# Varying a nanobody against a Bacillus DUF2283 protein

The target is a DUF2283 domain-containing protein from Bacillus: MKNRITFDKTANFGYIYVFNKKYKYQIKETEELEANELIALDIDRENKIVGLEVFGEEAIYIKNNEISQMYKQIDGSYYFLLVDKPVKSSSIFLGIEFLFENEDYTNFIGYKILDNEKYKKEHLN

The starting nanobody, numbered sequentially along its chain, is: QLQLVESGGGLVQAGGSMRLSCAASRNIIDDKVGWHRQAPGKQRELVAKIHGDKTYYADSVKGRFTISRDNTKNTVYLQMNSLKVEDTAVYYCAAFKPGGRPIYWGQGTQVTVSS

The predicted pose of the binder on its target:
């Protein structure tokens, strides 16, 4: 299993691969998340989010990226969680719900897959 | 392989202006290019980023700093206005392609803002 999360300590820059290696894609654009511009989303030609660019203070939970399994299924939904903390705010974009510890969309803790057609389970784990 | 060379740093009085340049060894039109800075004893932080027509600025520099590019010269600029002592740092240019590819760094250029 290749590393699904990378962290560049010099840049304070984290990257999260949404799909496993079975899904092939070409990135067409990058969009900053409206709720928090320190998170940018690499979007492929099929309008799927394939990667998350996480910068600065929002990468604090990525530094310890020893995750044995990328996604956990909770109540029928797939979650990527960096930490086990309560969600106080969220923002939805392209079938993914981005989860934050604070009400002002800061302290990124992970995301929930909402669109099972865009993000098919055979491409997740 | 991509090489980046920063220039334009130096000593400036608070309230002054300075422009940094990041010259690339190849076309960087599709690259994400950012300016980072590192003050003594602190972690390197993203200051500004440009990709295509989209820009990002850290809150600490919004309204004072402007990132721009000249694709004919393979160069990215950081215009710094209304400089403050807390802007004192080594400024690094970084470039990378989307998709979590390796980050390429320049050598850094010192900016010192005196009061």
């Amino acid at each position: 299993m290749k590393n699904r999360i990378t962290f560049d300590k010099t840049a304070n820059f984290g990257y999260i691969y949404v799909f496993n290696k079975k899904y092939k894609y070409q990135i067409k654009e990058t969009e900053e998340l409206e709720a928090n511009e320190l998170i940018a989303l690499d979007i492929d030609r099929e309008n799927k989010i394939v990667g998350l660019e996480v910068f600065g203070e929002e990468a604090i939970y990525i530094k310890n990226n020893e995750i044995s399994q990328m996604y956990k299924q909770i109540d029928g939904s797939y979650y990527f969680l960096l930490v086990d903390k309560p969600v106080k705010s969220s923002s939805i974009f392209l079938g993914i719900e981005f989860l934050f510890e604070n009400e002002d969309y800061t302290n990124f803790i992970g995301y929930k897959i909402l669109d099972n057609e865009k993000y098919k389970k055979e491409h997740l784990n | 392989q991509l090489q980046l060379v920063e220039s334009g740093g130096g000593l400036v009085q608070a309230g002054g202006s300075m422009r940094l340049s990041c010259a690339a060894s190849r076309n960087i039109i599709d690259d994400k290019v950012g300016w980072h800075r590192q003050a003594p004893g602190k972690q390197r932080e993203l200051v500004a980023k440009i990709h295509g027509d989209k820009t990002y600025y850290a809150d600490s520099v919004k309204g004072r700093f402007t990132i721009s590019r000249d694709n004919t010269k393979n160069t990215v600029y950081l215009q710094m206005n209304s400089l403050k002592v807390e802007d004192t740092a080594v400024y690094y240019c970084a470039a990378f392609k989307p998709g979590g590819r390796p980050i390429y760094w320049g050598q850094g250029t010192q900016v010192t803002v005196s009061s």

All structures and binding effects here are computed rather than measured, so they may be mistaken.

## Trial 1: K32->Y

The K32->Y variant's predicted binding is on par with that of the starting design, our first baseline. In the binder's CDR1, K32 forms salt bridges with target D42 and E53, hydrogen-bonds to target T30, and lies against T30 and E53.

Tyrosine gives up those polar bonds but keeps the packing and reaches target F55, while the backbone of binder G99 gains a hydrogen bond to target E53. The gains may simply offset the losses. The baseline keeps K32.

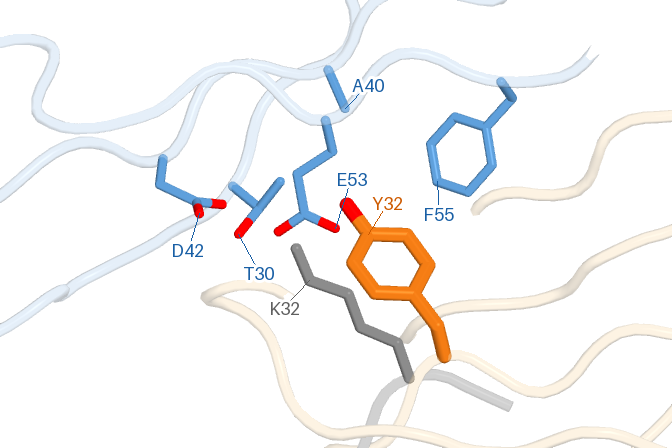
K32->Y, with the old side chain in gray, the new one in orange, and target T30, D42, E53 and F55 in blue. The close-ups each come from a single predicted structure, whose polar contacts are dashed; the text counts only contacts that most of the models share.

## Trial 2: P98->N/G100->R

The predicted effect of P98->N/G100->R on binding is strongly detrimental. Both positions lie in CDR3, where P98 only grazes target I27, T30, D42 and E53, and G100 brushes target Y15 and Y17.

The variant cannot be placed reliably on the target, so its contacts are unknown. Proline restricts the backbone and glycine permits unusual turns, so the original pair may matter for loop shape. Both stay in the baseline.

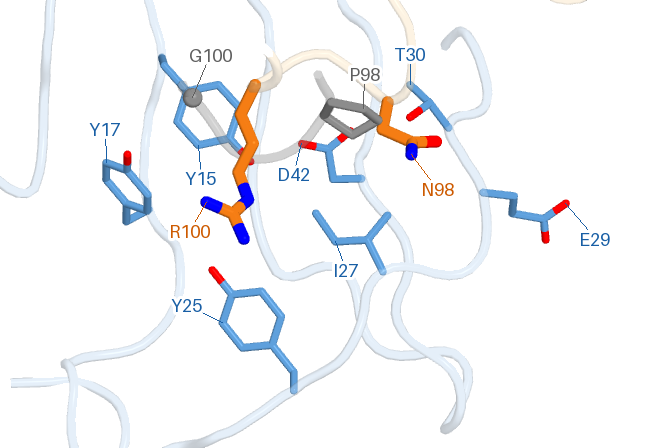
P98->N/G100->R beside target Y15, Y17, I27, T30 and D42.

## Trial 3: G100->R/I103->W

The G100->R/I103->W variant is expected to bind far less tightly than the baseline, and it is set aside. While binder G100 sits at the edge of contact, I103, also in CDR3, rests against target D8 and F13.

No dependable pose emerges for the variant. Both substitutions add considerable bulk, which could crowd the loop, but this trial cannot separate their effects.

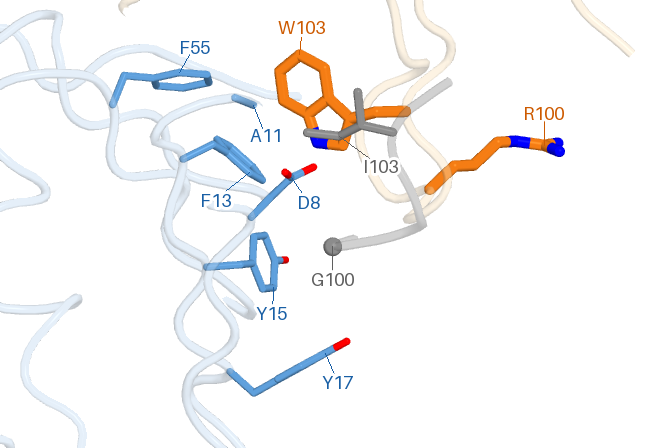
G100->R/I103->W with target D8, F13, Y15 and Y17.

## Trial 4: I103->Y

The prediction is that I103->Y weakens binding, so isoleucine stays. This time the position is changed alone, and the loss belongs to it.

Where the tyrosine would sit is uncertain. A reasonable inference is that the surface at target D8 and F13 suits a compact, branched hydrocarbon better than a long aromatic side chain with a polar tip.

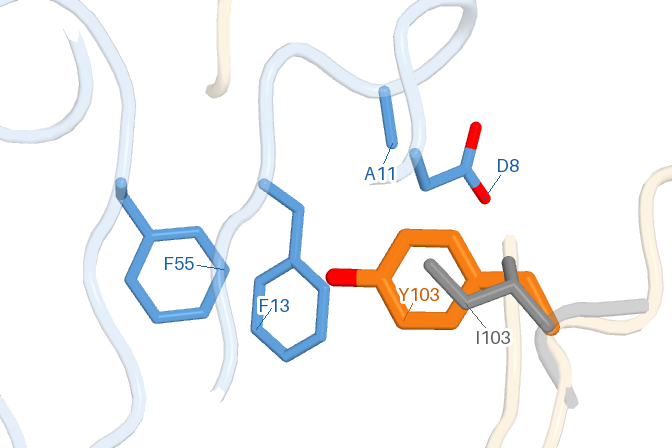
I103->Y near target D8, A11, F13 and F55.

## Trial 5: K49->V/G100->R

For this binder, K49->V/G100->R greatly hinders modelled binding. In CDR2, K49 forms a salt bridge with target E32, which a short, uncharged valine cannot reproduce. Arginine again replaces the glycine next to target Y15 and Y17.

The variant has no trustworthy pose, and either substitution could be responsible. Neither is carried forward.

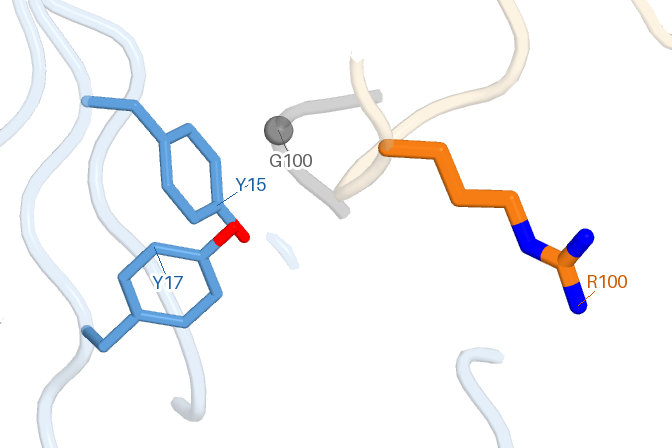
G100->R beside target Y15 and Y17, with the variant laid onto the earlier design's pose.

## Trial 6: P98->R/G99->T

With P98->R/G99->T, predicted binding is much weaker than the baseline's, and the pair is dropped. Binder G99, next to the lightly touching P98, hydrogen-bonds to target D42 through its backbone.

Threonine could make that bond in principle, but its branched side chain may disfavor the required turn. Arginine might seem a match for the nearby acidic target residues, yet the combination finds no convincing position.

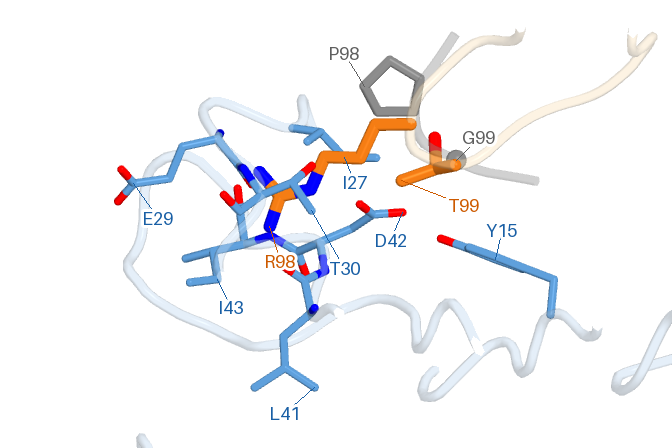
P98->R/G99->T laid onto the earlier design's pose, with target Y15, I27, T30 and D42.

## Trial 7: G99->P/I103->L

The computed effect of G99->P/I103->L is highly unfavorable. Proline has no backbone NH to donate, so it would be expected to lose the bond from binder G99 to target D42. Leucine stays hydrophobic but presents a different shape to target D8 and F13.

Without a reliable pose, these remain chemical arguments. The baseline is unchanged.

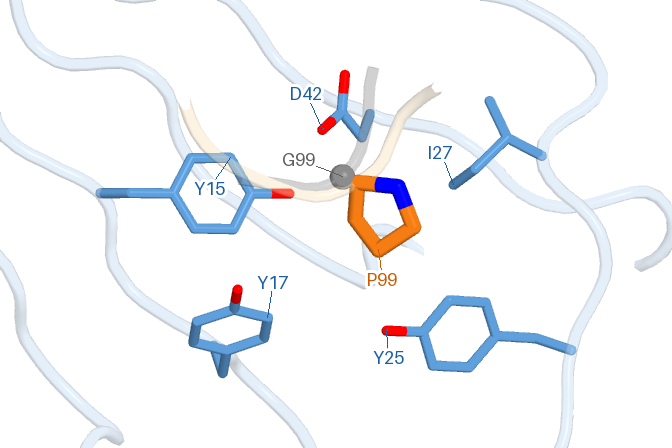
G99->P among target Y15, Y17, Y25, I27 and D42.

## Trial 8: P98->I/G99->P

The P98->I/G99->P variant is predicted to hold the target much less tightly than the baseline. In effect, the proline moves one step along CDR3, from a position that skims target I27 to the one that bonds to target D42.

That shift could both reshape the turn and remove its hydrogen-bond donor, although the new contacts are unresolved. The variant is not kept.

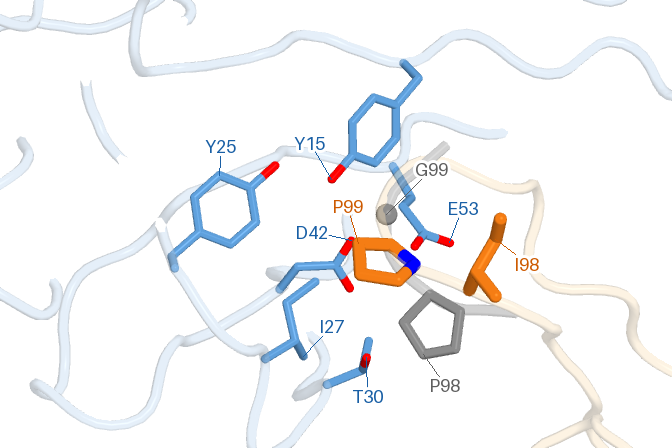
P98->I/G99->P with target I27, T30, D42 and E53.

## Trial 9: P98->L/G100->R

The expectation is that P98->L/G100->R sharply weakens binding, so the baseline stands. Leucine might in principle build on proline's light contact with target I27, but no clear binding arrangement appears.

G100->R has now fared poorly alongside several different substitutions. That casts suspicion on arginine near target Y15 and Y17, though none of these variants isolates it.

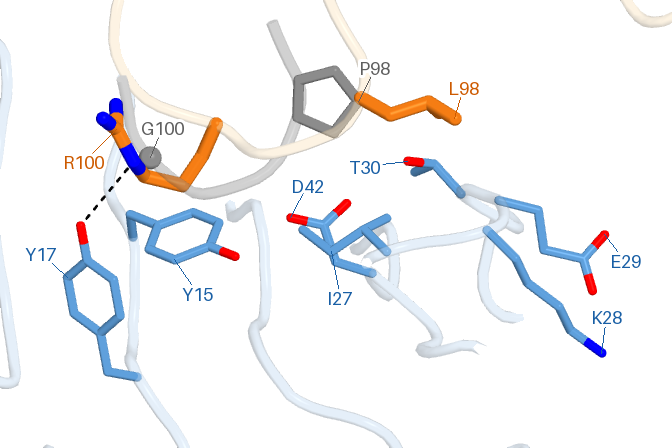
P98->L/G100->R near target Y15, Y17, I27 and T30.

## Trial 10: P98->L/G99->W

In this nanobody, P98->L/G99->W severely hinders predicted binding and is discarded. The largest side chain replaces the glycine whose backbone meets target D42, while the neighboring position loses proline's rigidity.

The variant's placement is too uncertain to read contacts from. The result fits the idea that this stretch of CDR3 depends on a particular backbone shape.

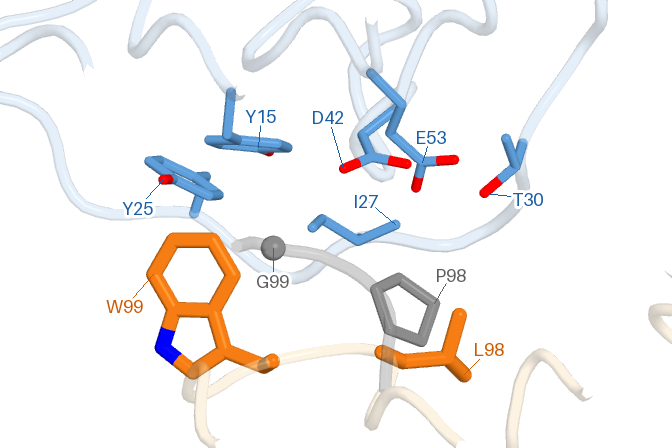
P98->L/G99->W laid onto the earlier design's pose, with target Y15, I27, D42 and E53.

## Trial 11: D30->S/H51->N

The D30->S/H51->N variant's computed binding is stronger than the baseline's, and it becomes the new baseline. In CDR2, H51 only grazes target T30, whereas N51 settles against target E32. Binder position 30, in CDR1, makes no lasting contact before or after. Elsewhere, framework H36 loses its packing against target A11.

The smaller asparagine may fit this surface better, and removing an aspartate may ease repulsion from an acidic site. Since the substitutions arrive together, neither can take the credit.

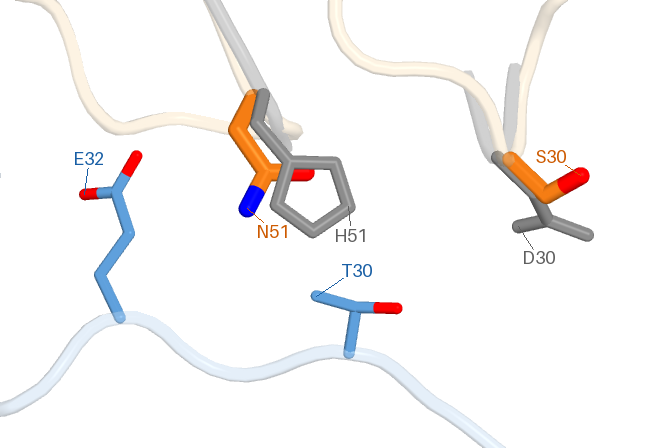
D30->S/H51->N with target T30 and E32, the old binder laid onto the new pose.

## Trial 12: K49->N

The modelled effect of K49->N on binding is very damaging, so lysine stays. In the current baseline, binder K49 forms a salt bridge with target E32, hydrogen-bonds to the backbone of target E37 and leans on target F55.

The asparagine variant has no well-defined pose. Because this is a single substitution, it points directly to K49, probably for its combination of positive charge and reach.

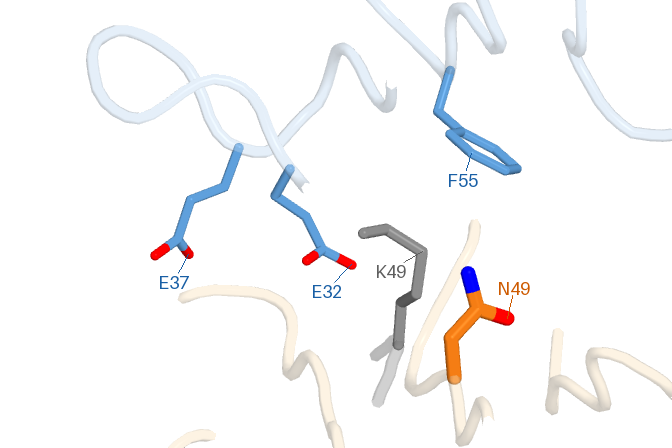
K49->N beside target E32, E37 and F55.

## Trial 13: P98->H/I103->R

The P98->H/I103->R variant is expected to bind far more weakly than the baseline and is not retained. Binder P98 now rests on target I27, and binder I103 still lies against target D8 and F13.

Both nonpolar residues give way to larger, more polar ones, which plausibly spoils that packing. The variant cannot be positioned with enough certainty to check.

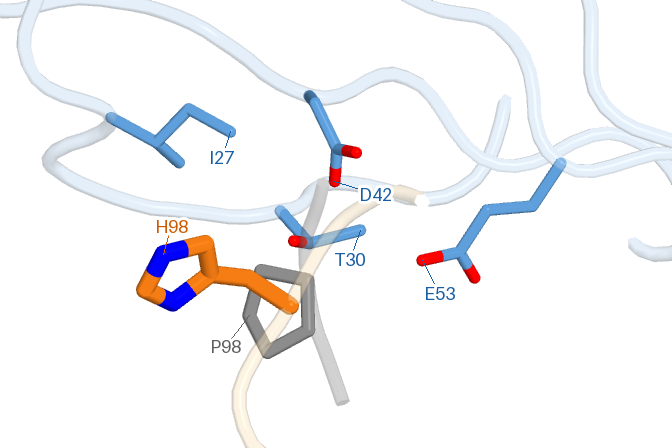
P98->H with target I27, T30, D42 and E53.

## Trial 14: K54->N/P102->G

The prediction is that K54->N/P102->G strengthens binding, and both substitutions join the baseline. In CDR2, K54 forms a salt bridge with target E31 in the starting design, but by this stage it merely brushes target E32. N54 makes a hydrogen bond to that same E32.

A short, well-placed amide may be worth more here than a loosely engaged charge. Binder position 102, in CDR3, has no steady contact as either proline or glycine, but it could contribute by letting the loop relax.

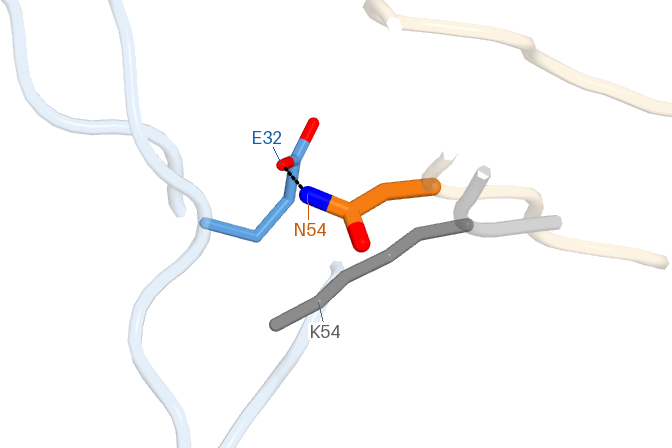
K54->N next to target E32.

## Trial 15: K49->R/F96->L

For K49->R/F96->L, predicted binding is much weaker than the baseline's, and neither substitution is kept. Arginine preserves lysine's salt bridge with target E32 and its packing against target F55. In CDR3, F96 contacts target A11, F13 and F55, while leucine trades A11 for target E53.

The changes spread further. The backbone of binder G99 gains a hydrogen bond to target Y17, but binder P98, I103 and W105 lose their packing against target I27, D8 and T10, respectively. These conservative-looking substitutions may together shift how the whole binder sits.

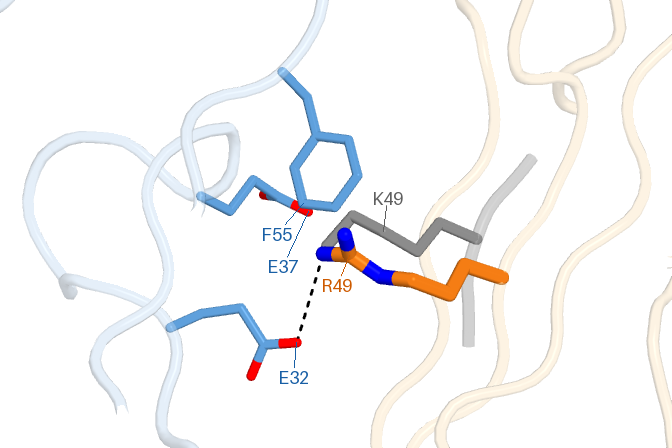
K49->R with target E32, E37 and F55.

## Trial 16: K32->I

For this binder, K32->I greatly helps predicted binding and is carried forward. In the baseline, binder K32 forms a salt bridge with target E53. Isoleucine gives that up and nestles against target F55.

Burying a charge is costly, so a compact hydrophobic group may suit this spot better. Tyrosine also reaches F55 in trial 1 without a gain, so that contact alone does not explain the result. Side-chain shape or the different baseline could account for the contrast.

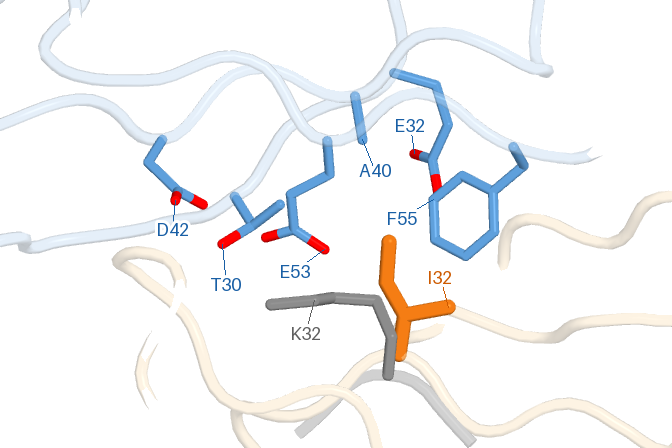
K32->I among target T30, E32, A40, D42, E53 and F55.

## What the predictions favor

The best design overall carries D30->S/K32->I/H51->N/K54->N/P102->G. It has a confidently modelled interface and is predicted to bind far better than the start.

Its sequence is: QLQLVESGGGLVQAGGSMRLSCAASRNIISDIVGWHRQAPGKQRELVAKINGDNTYYADSVKGRFTISRDNTKNTVYLQMNSLKVEDTAVYYCAAFKPGGRGIYWGQGTQVTVSS

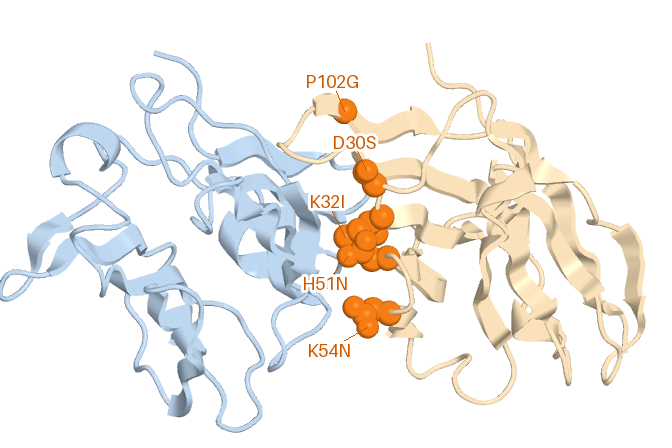
The whole final complex, with the target in pale blue, the binder in pale orange and the side chains that differ from the start as orange spheres.

The predictions favor well-fitted hydrophobic side chains over the target's strand residues F13 and F55. Binder F96 touches both, I32 and L46 cover F55, and I103 meets F13. Isoleucine is the best residue tried at binder positions 32 and 103. Around this core, binder R44 and W105 rest on the target loop at T10, and binder Y56 on target L38.

At target E32, the favored arrangement is a lysine at binder position 49 for the salt bridge, with short hydrogen-bonding side chains at 51 and 54. Each of those asparagines arrives with a second substitution, so its individual value is uncertain.

In CDR3, the predictions favor keeping P98, G99 and G100, with the proline against target I27 and the G99 backbone bonded to target D42. Every variant that alters this stretch fares far worse, though always as a double substitution. They also argue against replacing binder K49, putting a bulky residue at 103, or assuming that a similar-looking pair such as K49->R/F96->L will preserve the fit.